# Minibinder variants against the San Miguel sea lion virus helicase domain

This site poses a mixed chemical problem: hydrophobic side chains from strands and helices lie among charged residues and polar backbone groups. A binder has to bury the greasy surface without leaving the polar groups short of partners. The target is the SF3 helicase domain of the genome polyprotein of San Miguel sea lion virus serotype 1.

Target sequence: DNVISCCTRRKAIATKRTAPVAVILTGPPGCGKTTAAFALAKRLSQQKPSIISLDVDHHDTYTGNEVCIIDEFDSSDKVDYANFVVNMVNTNPMVLNCDLVENKGKTFRSKYVIMKSNSETPVKPTSRRAGAFYRRVMIVDVKNTAVENWKRENPGK

Starting minibinder, 73 residues: SILDEVRKYAKVVIEQDEDGNVLGTVNLPSSKAGKAIEVLVDAMLYLMDVAEELKREGDGDDNPKFIFDIVEN

Predicted structure:
Amino acid sequence: DNVISCCTRRKAIATKRTAPVAVILTGPPGCGKTTAAFALAKRLSQQKPSIISLDVDHHDTYTGNEVCIIDEFDSSDKVDYANFVVNMVNTNPMVLNCDLVENKGKTFRSKYVIMKSNSETPVKPTSRRAGAFYRRVMIVDVKNTAVENWKRENPGK
Amino acid sequence: SILDEVRKYAKVVIEQDEDGNVLGTVNLPSSKAGKAIEVLVDAMLYLMDVAEELKREGDGDDNPKFIFDIVEN
Repeated sequence: DNVISCCTRRKAIATKRTAPVAVILTGPPGCGKTTAAFALAKRLSQQKPSIISLDVDHHDTYTGNEVCIIDEFDSSDKVDYANFVVNMVNTNPMVLNCDLVENKGKTFRSKYVIMKSNSETPVKPTSRRAGAFYRRVMIVDVKNTAVENWKRENPGK
Repeated sequence: SILDEVRKYAKVVIEQDEDGNVLGTVNLPSSKAGKAIEVLVDAMLYLMDVAEELKREGDGDDNPKFIFDIVEN
């Protein structure tokens, strides 16, 4: 064994995990996706969901709770959301970037990943990681004609 | 069991299209429109359980796609 290399990153590499179940809710704005995502998270765990924004570089606030909600999926052309999600939905350890020293080495541990997109195709088919993404993520297209009619008939609710 | 609870007031149809996508359709009677979000969440819990079982059985090549609508009859 090489003593010089033993102090860094081996713990994160040595621990495998079960790949989380990932779902993305698609549908137009106002169709109930946010309400459904929150309600689903509540059914899946008594813990508060941990929220990750992929637009930031550091994830010190990630709690490791059973449900992870990805805030604002596909909100920026400069972020490779598909690649990030492919790494989340995997059995290999995933180390998260953190700013504070006491948080260094934090790993992604959630069992469920919930995403929302206003696009019916949240990852373009021409994207390099599209196949890997769609192989890992369950798409649920939400059409809520019944909810829209109910809201119209029950204003203020 | 979750699907059985949903079936008390909605009909759930699960099909495959020609491309192999799994389609879940929930037909909610108009008298139950106020429960549409709850019905959607219950159906999603069922589908997520199915997805977990497929992953544990280890084929691993393709996760089934679920295209799920709640529509008014």

Structures and outcomes alike are computed, so each verdict rests on a prediction and not on an experiment. Each candidate is made from the baseline, the best design so far, and compared with it. Residues belong to the binder unless marked as the target's.

## Helix 2 and strand 3

Candidate 1 carries I70V in strand 3, and computed binding stays about level. Valine keeps the branched hydrophobic shape with one carbon fewer. Neither this candidate nor the start is placed reliably on the target, so their contacts cannot be compared.

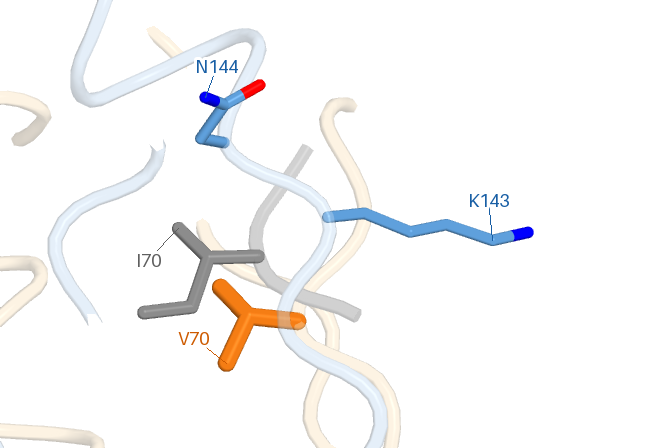
I70V is shown with target K143 and N144, with the old side chain in gray, the new one in orange and target residues in blue. Each close-up shows one of several predicted models, with close polar atoms joined by dashes; some don't hold up in repeat predictions, and the text doesn't count them.

Candidate 2 combines M44F in helix 2 with K65L and D69W in strand 3, and comes out behind in the prediction. It adds two bulky rings and removes two charges, but with its placement uncertain, no single change can be blamed.

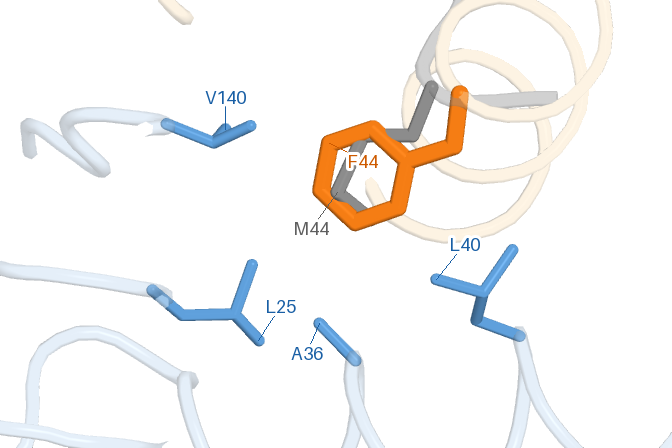
M44F is shown with target L25, A36, L40 and V140.

Candidate 3, L45Y in helix 2, probably lowers computed binding. A larger ring with a hydroxyl may suit this position less well than leucine, though there are no dependable contacts to confirm it.

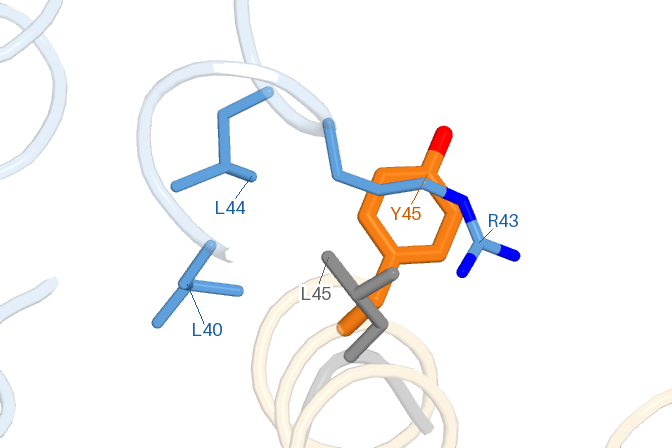
L45Y is shown with target L40, R43 and L44.

Candidate 4 joins the loop mutation G34I to E38Q and L45K in helix 2, and the prediction hardly moves. Restricting the loop and making the helix more positive leave the binding geometry unresolved.

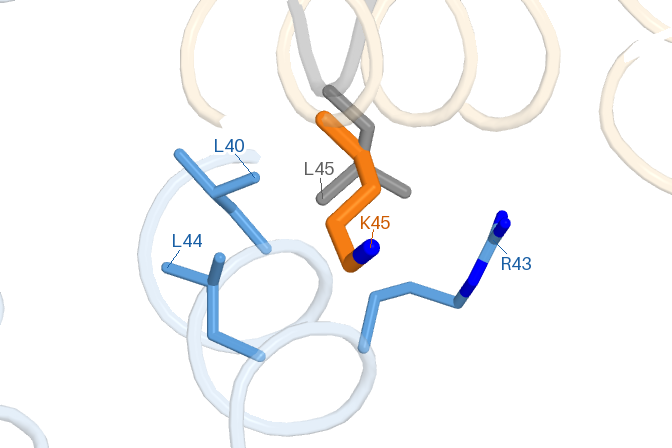
L45K is shown with target L40, R43 and L44.

With I37Y and V41E in helix 2 and I67L in strand 3, candidate 5 is less likely to bind, by the model. Replacing a hydrophobic residue with an acid could be costly, but the mutations are not separated and the pose is unreliable.

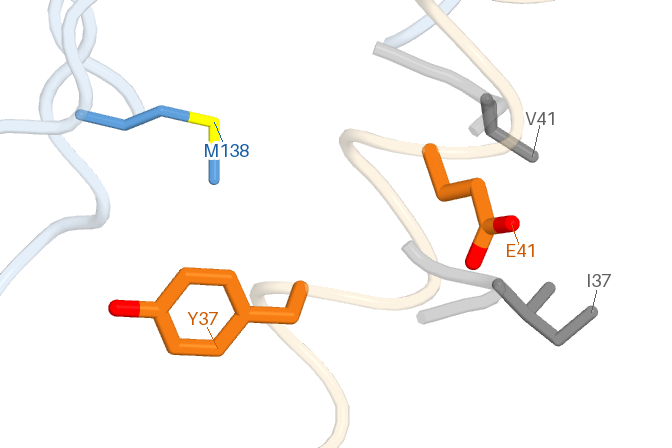
I37Y and V41E are shown with target M138, with the old binder laid onto the new pose.

Candidate 6 has L45F and M48Y in helix 2 and I67F in strand 3, and computed binding goes down. Three new rings may be too much bulk, although the model offers no trustworthy contacts to check this against.

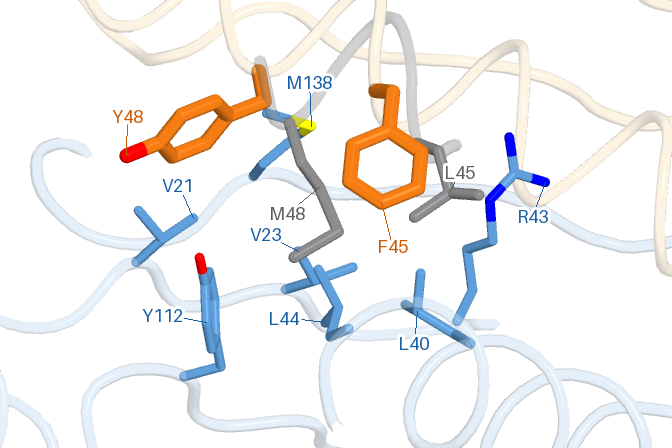
M48Y and L45F are shown with target V21, V23, L40, R43, L44, Y112 and M138.

Candidate 7 brings together M44I in helix 2 and N63T and F66V in strand 3, and roughly ties in the prediction. All three new side chains branch close to the backbone, and the binder still has no settled position. The start remains the baseline.

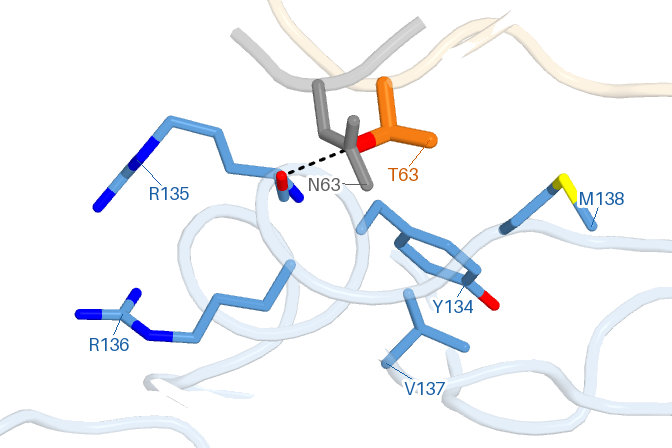
N63T is shown with target Y134, R135, R136, V137 and M138.

## Strand 3 and the loop before it

Candidate 8 makes the loop mutation G60D, and computed binding rises sharply. The binder now sits in a definite position, with helix 2 against the target's hydrophobic surface and strand 3 paired with a target strand. D60 itself only grazes target R135, so direct contact does not explain the gain. Replacing a flexible glycine may steady the loop leading into strand 3, and a negative charge may suit the nearby arginine. This becomes the baseline.

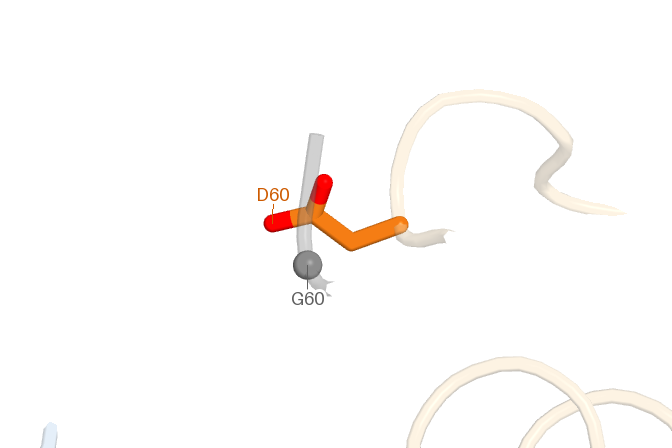
G60D is shown, with no target residue near enough to draw.

Candidate 9 carries D42N in helix 2 with N63T and F66V in strand 3, a set that is expected to hurt. The salt bridge from D42 to target R43 becomes a hydrogen bond. N63 bonds to the backbone of target Y134 and V137, whereas T63 bonds to that of target R135. V66 retains the backbone pairing with target I139 and D141. Elsewhere, packing shifts and D61 gains a salt bridge to target R135. Losing the charge at position 42 is a plausible cause, but it is not tested alone.

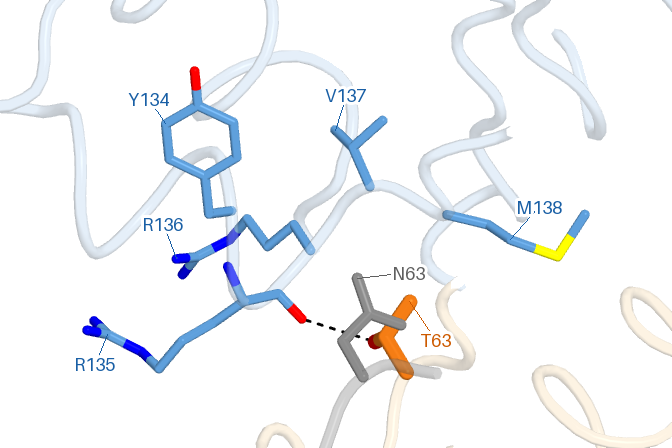
N63T is shown with target residues Y134 through M138.

In candidate 10, N63L in strand 3 sends computed binding down. Leucine lies against target R135, R136 and V137 and makes a main-chain hydrogen bond to target Y134, but the bond to target V137 disappears. Binder L40, M44 and A51 also lose their respective contacts with target V142, A36 and M138. New contacts near the target's N-terminus apparently do not make up for this.

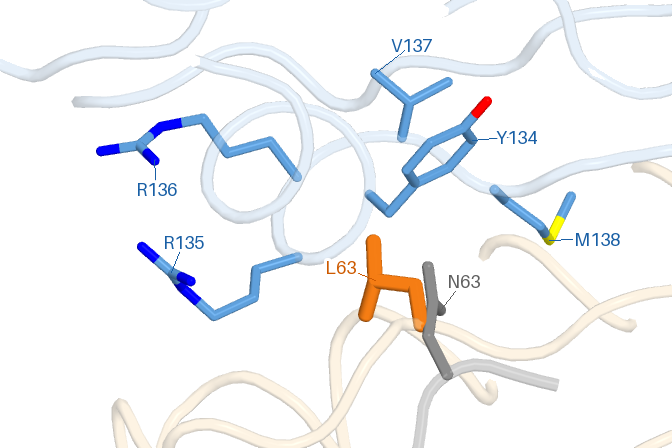
N63L is shown with target residues Y134 through M138.

Candidate 11, I70Q in strand 3, falls far behind in the prediction. I70 rests against target N144 and forms backbone hydrogen bonds with target T145 and A146. With glutamine, the model can no longer place the binder reliably. A branched, strand-favoring hydrophobic residue may be what holds this end of the strand in register. The baseline still carries G60D alone.

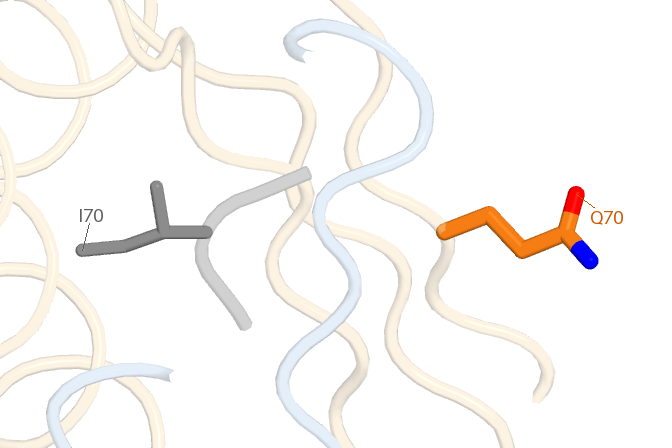
I70Q is shown with the old binder laid onto the new pose and no target residue near enough to draw.

## The hydrophobic patch and its borders

Candidate 12 makes M44I in helix 2 and comes out slightly ahead in the prediction. Methionine reaches target L25, A36, L40 and V140, while the shorter isoleucine keeps only the last two. M48 gains contact with target V23, A51 leaves target M138, and D61 forms a salt bridge with target R135. N63 trades its hydrogen bonds for one to that arginine's backbone. The benefit may come from this resettling of the interface. M44I enters the baseline.

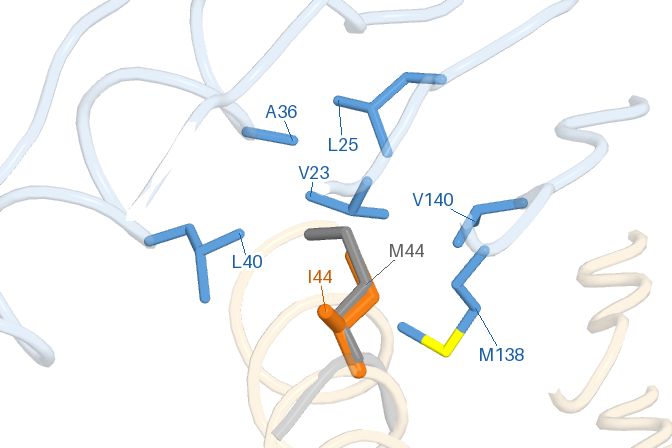
M44I is shown with target V23, L25, A36, L40, M138 and V140.

Candidate 13 carries the loop mutation D61G, which leaves computed binding about the same. Glycine gives up the salt bridge and nearly all contact with target R135, while A51 regains target M138. The charge pair seems to contribute little, perhaps because water competes for it. The baseline is unchanged.

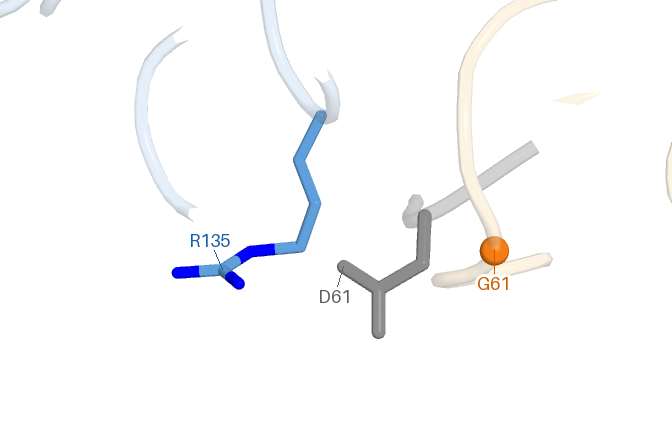
D61G is shown with target R135.

Candidate 14 combines I44M in helix 2 with N63T and P64V in strand 3, and is slightly more likely to bind, by the model. The restored M44 reaches target L25 again, and M48 exchanges target V23 for target L40 and Y112. T63 loses the hydrogen bond to target R135. V64 touches target M138 as proline does, and adds a backbone hydrogen bond with target I139. Proline has no backbone NH to donate, so better strand pairing is an attractive explanation, though P64V is not isolated. All three mutations are carried forward.

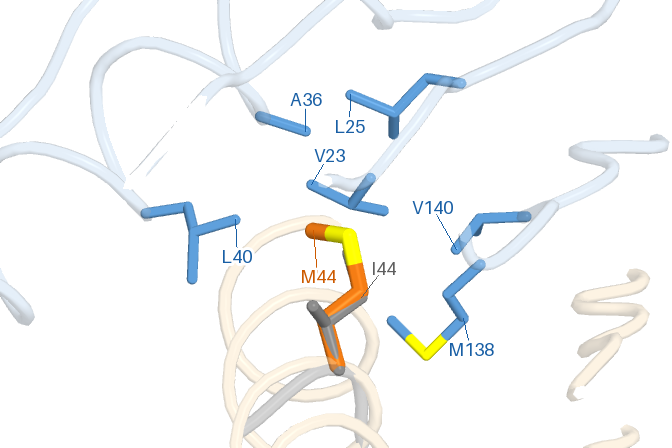
I44M is shown with target V23, L25, A36, L40, M138 and V140.

Candidate 15 applies D61G to this baseline, with no clear change in the prediction. The loop again loses its salt bridge to target R135, while the D60 backbone gains a hydrogen bond to that arginine and M48 picks up target V23. These contacts may offset a small loss. D61 stays.

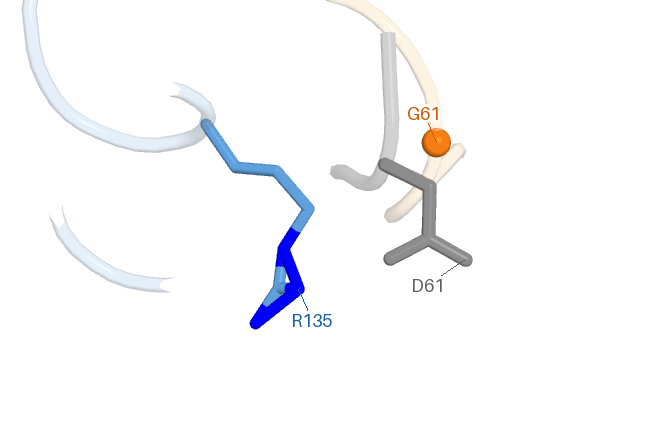
D61G is shown beside target R135.

In candidate 16, L47F in helix 2 is expected to help slightly. Both side chains lie against target M138, but an aromatic ring offers the methionine a broader face. M44 also gains target A36 and M48 gains target V23, suggesting a snugger fit for the helix. L47F joins the baseline.

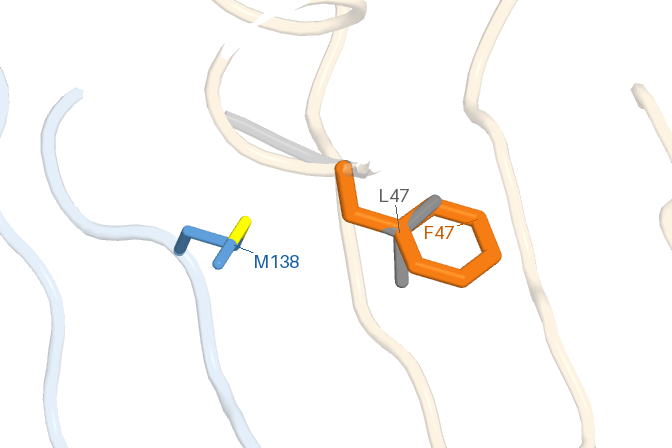
L47F is shown with target M138.

Candidate 17 makes I70V in strand 3, and computed binding holds steady. Valine preserves the backbone hydrogen bonds with target K143, T145 and A146 and the contact with target N144. Helix 2 gains contacts with target V142 and R43 but loses target V23. Isoleucine's extra carbon appears dispensable, and the baseline keeps I70.

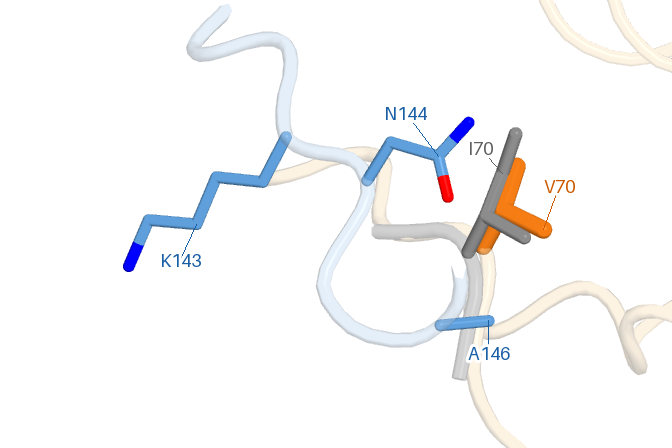
I70V is shown with target K143, N144 and A146.

## The whole interface

Candidate 16 is the best of the series and stands far ahead of the start in the prediction. It differs from the start by L47F, G60D, N63T and P64V.

Final sequence: SILDEVRKYAKVVIEQDEDGNVLGTVNLPSSKAGKAIEVLVDAMLYFMDVAEELKREGDDDDTVKFIFDIVEN

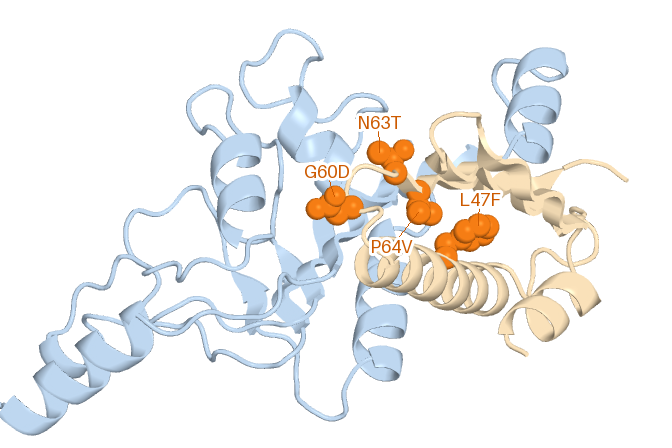
The final complex is shown with the target in pale blue, the binder in pale orange and the side chains that differ from the start as orange spheres.

The predictions favor a hydrophobic helix beside a paired strand. On helix 2, I37, L40, V41, M44, L45 and M48 cover the target helix from T35 to L44 and the neighboring strands, while D42 pairs with target R43. Methionine and isoleucine both serve at position 44, and phenylalanine has a small edge over leucine at 47.

On strand 3, V64, F66, F68 and I70 form backbone hydrogen bonds along target I139 to A146. Strand-favoring hydrophobic residues appear to suit these positions, with either isoleucine or valine at 70. In the preceding loop, the predictions strongly prefer aspartate to glycine at 60, whereas the salt bridge from 61 is optional.

The predictions disfavor glutamine at 70, leucine at 63 and probably tyrosine at 45. Aromatic residues at 44 or 48, an acid at 41 and loss of the charge at 42 also call for caution, though each appears only in combination with other mutations.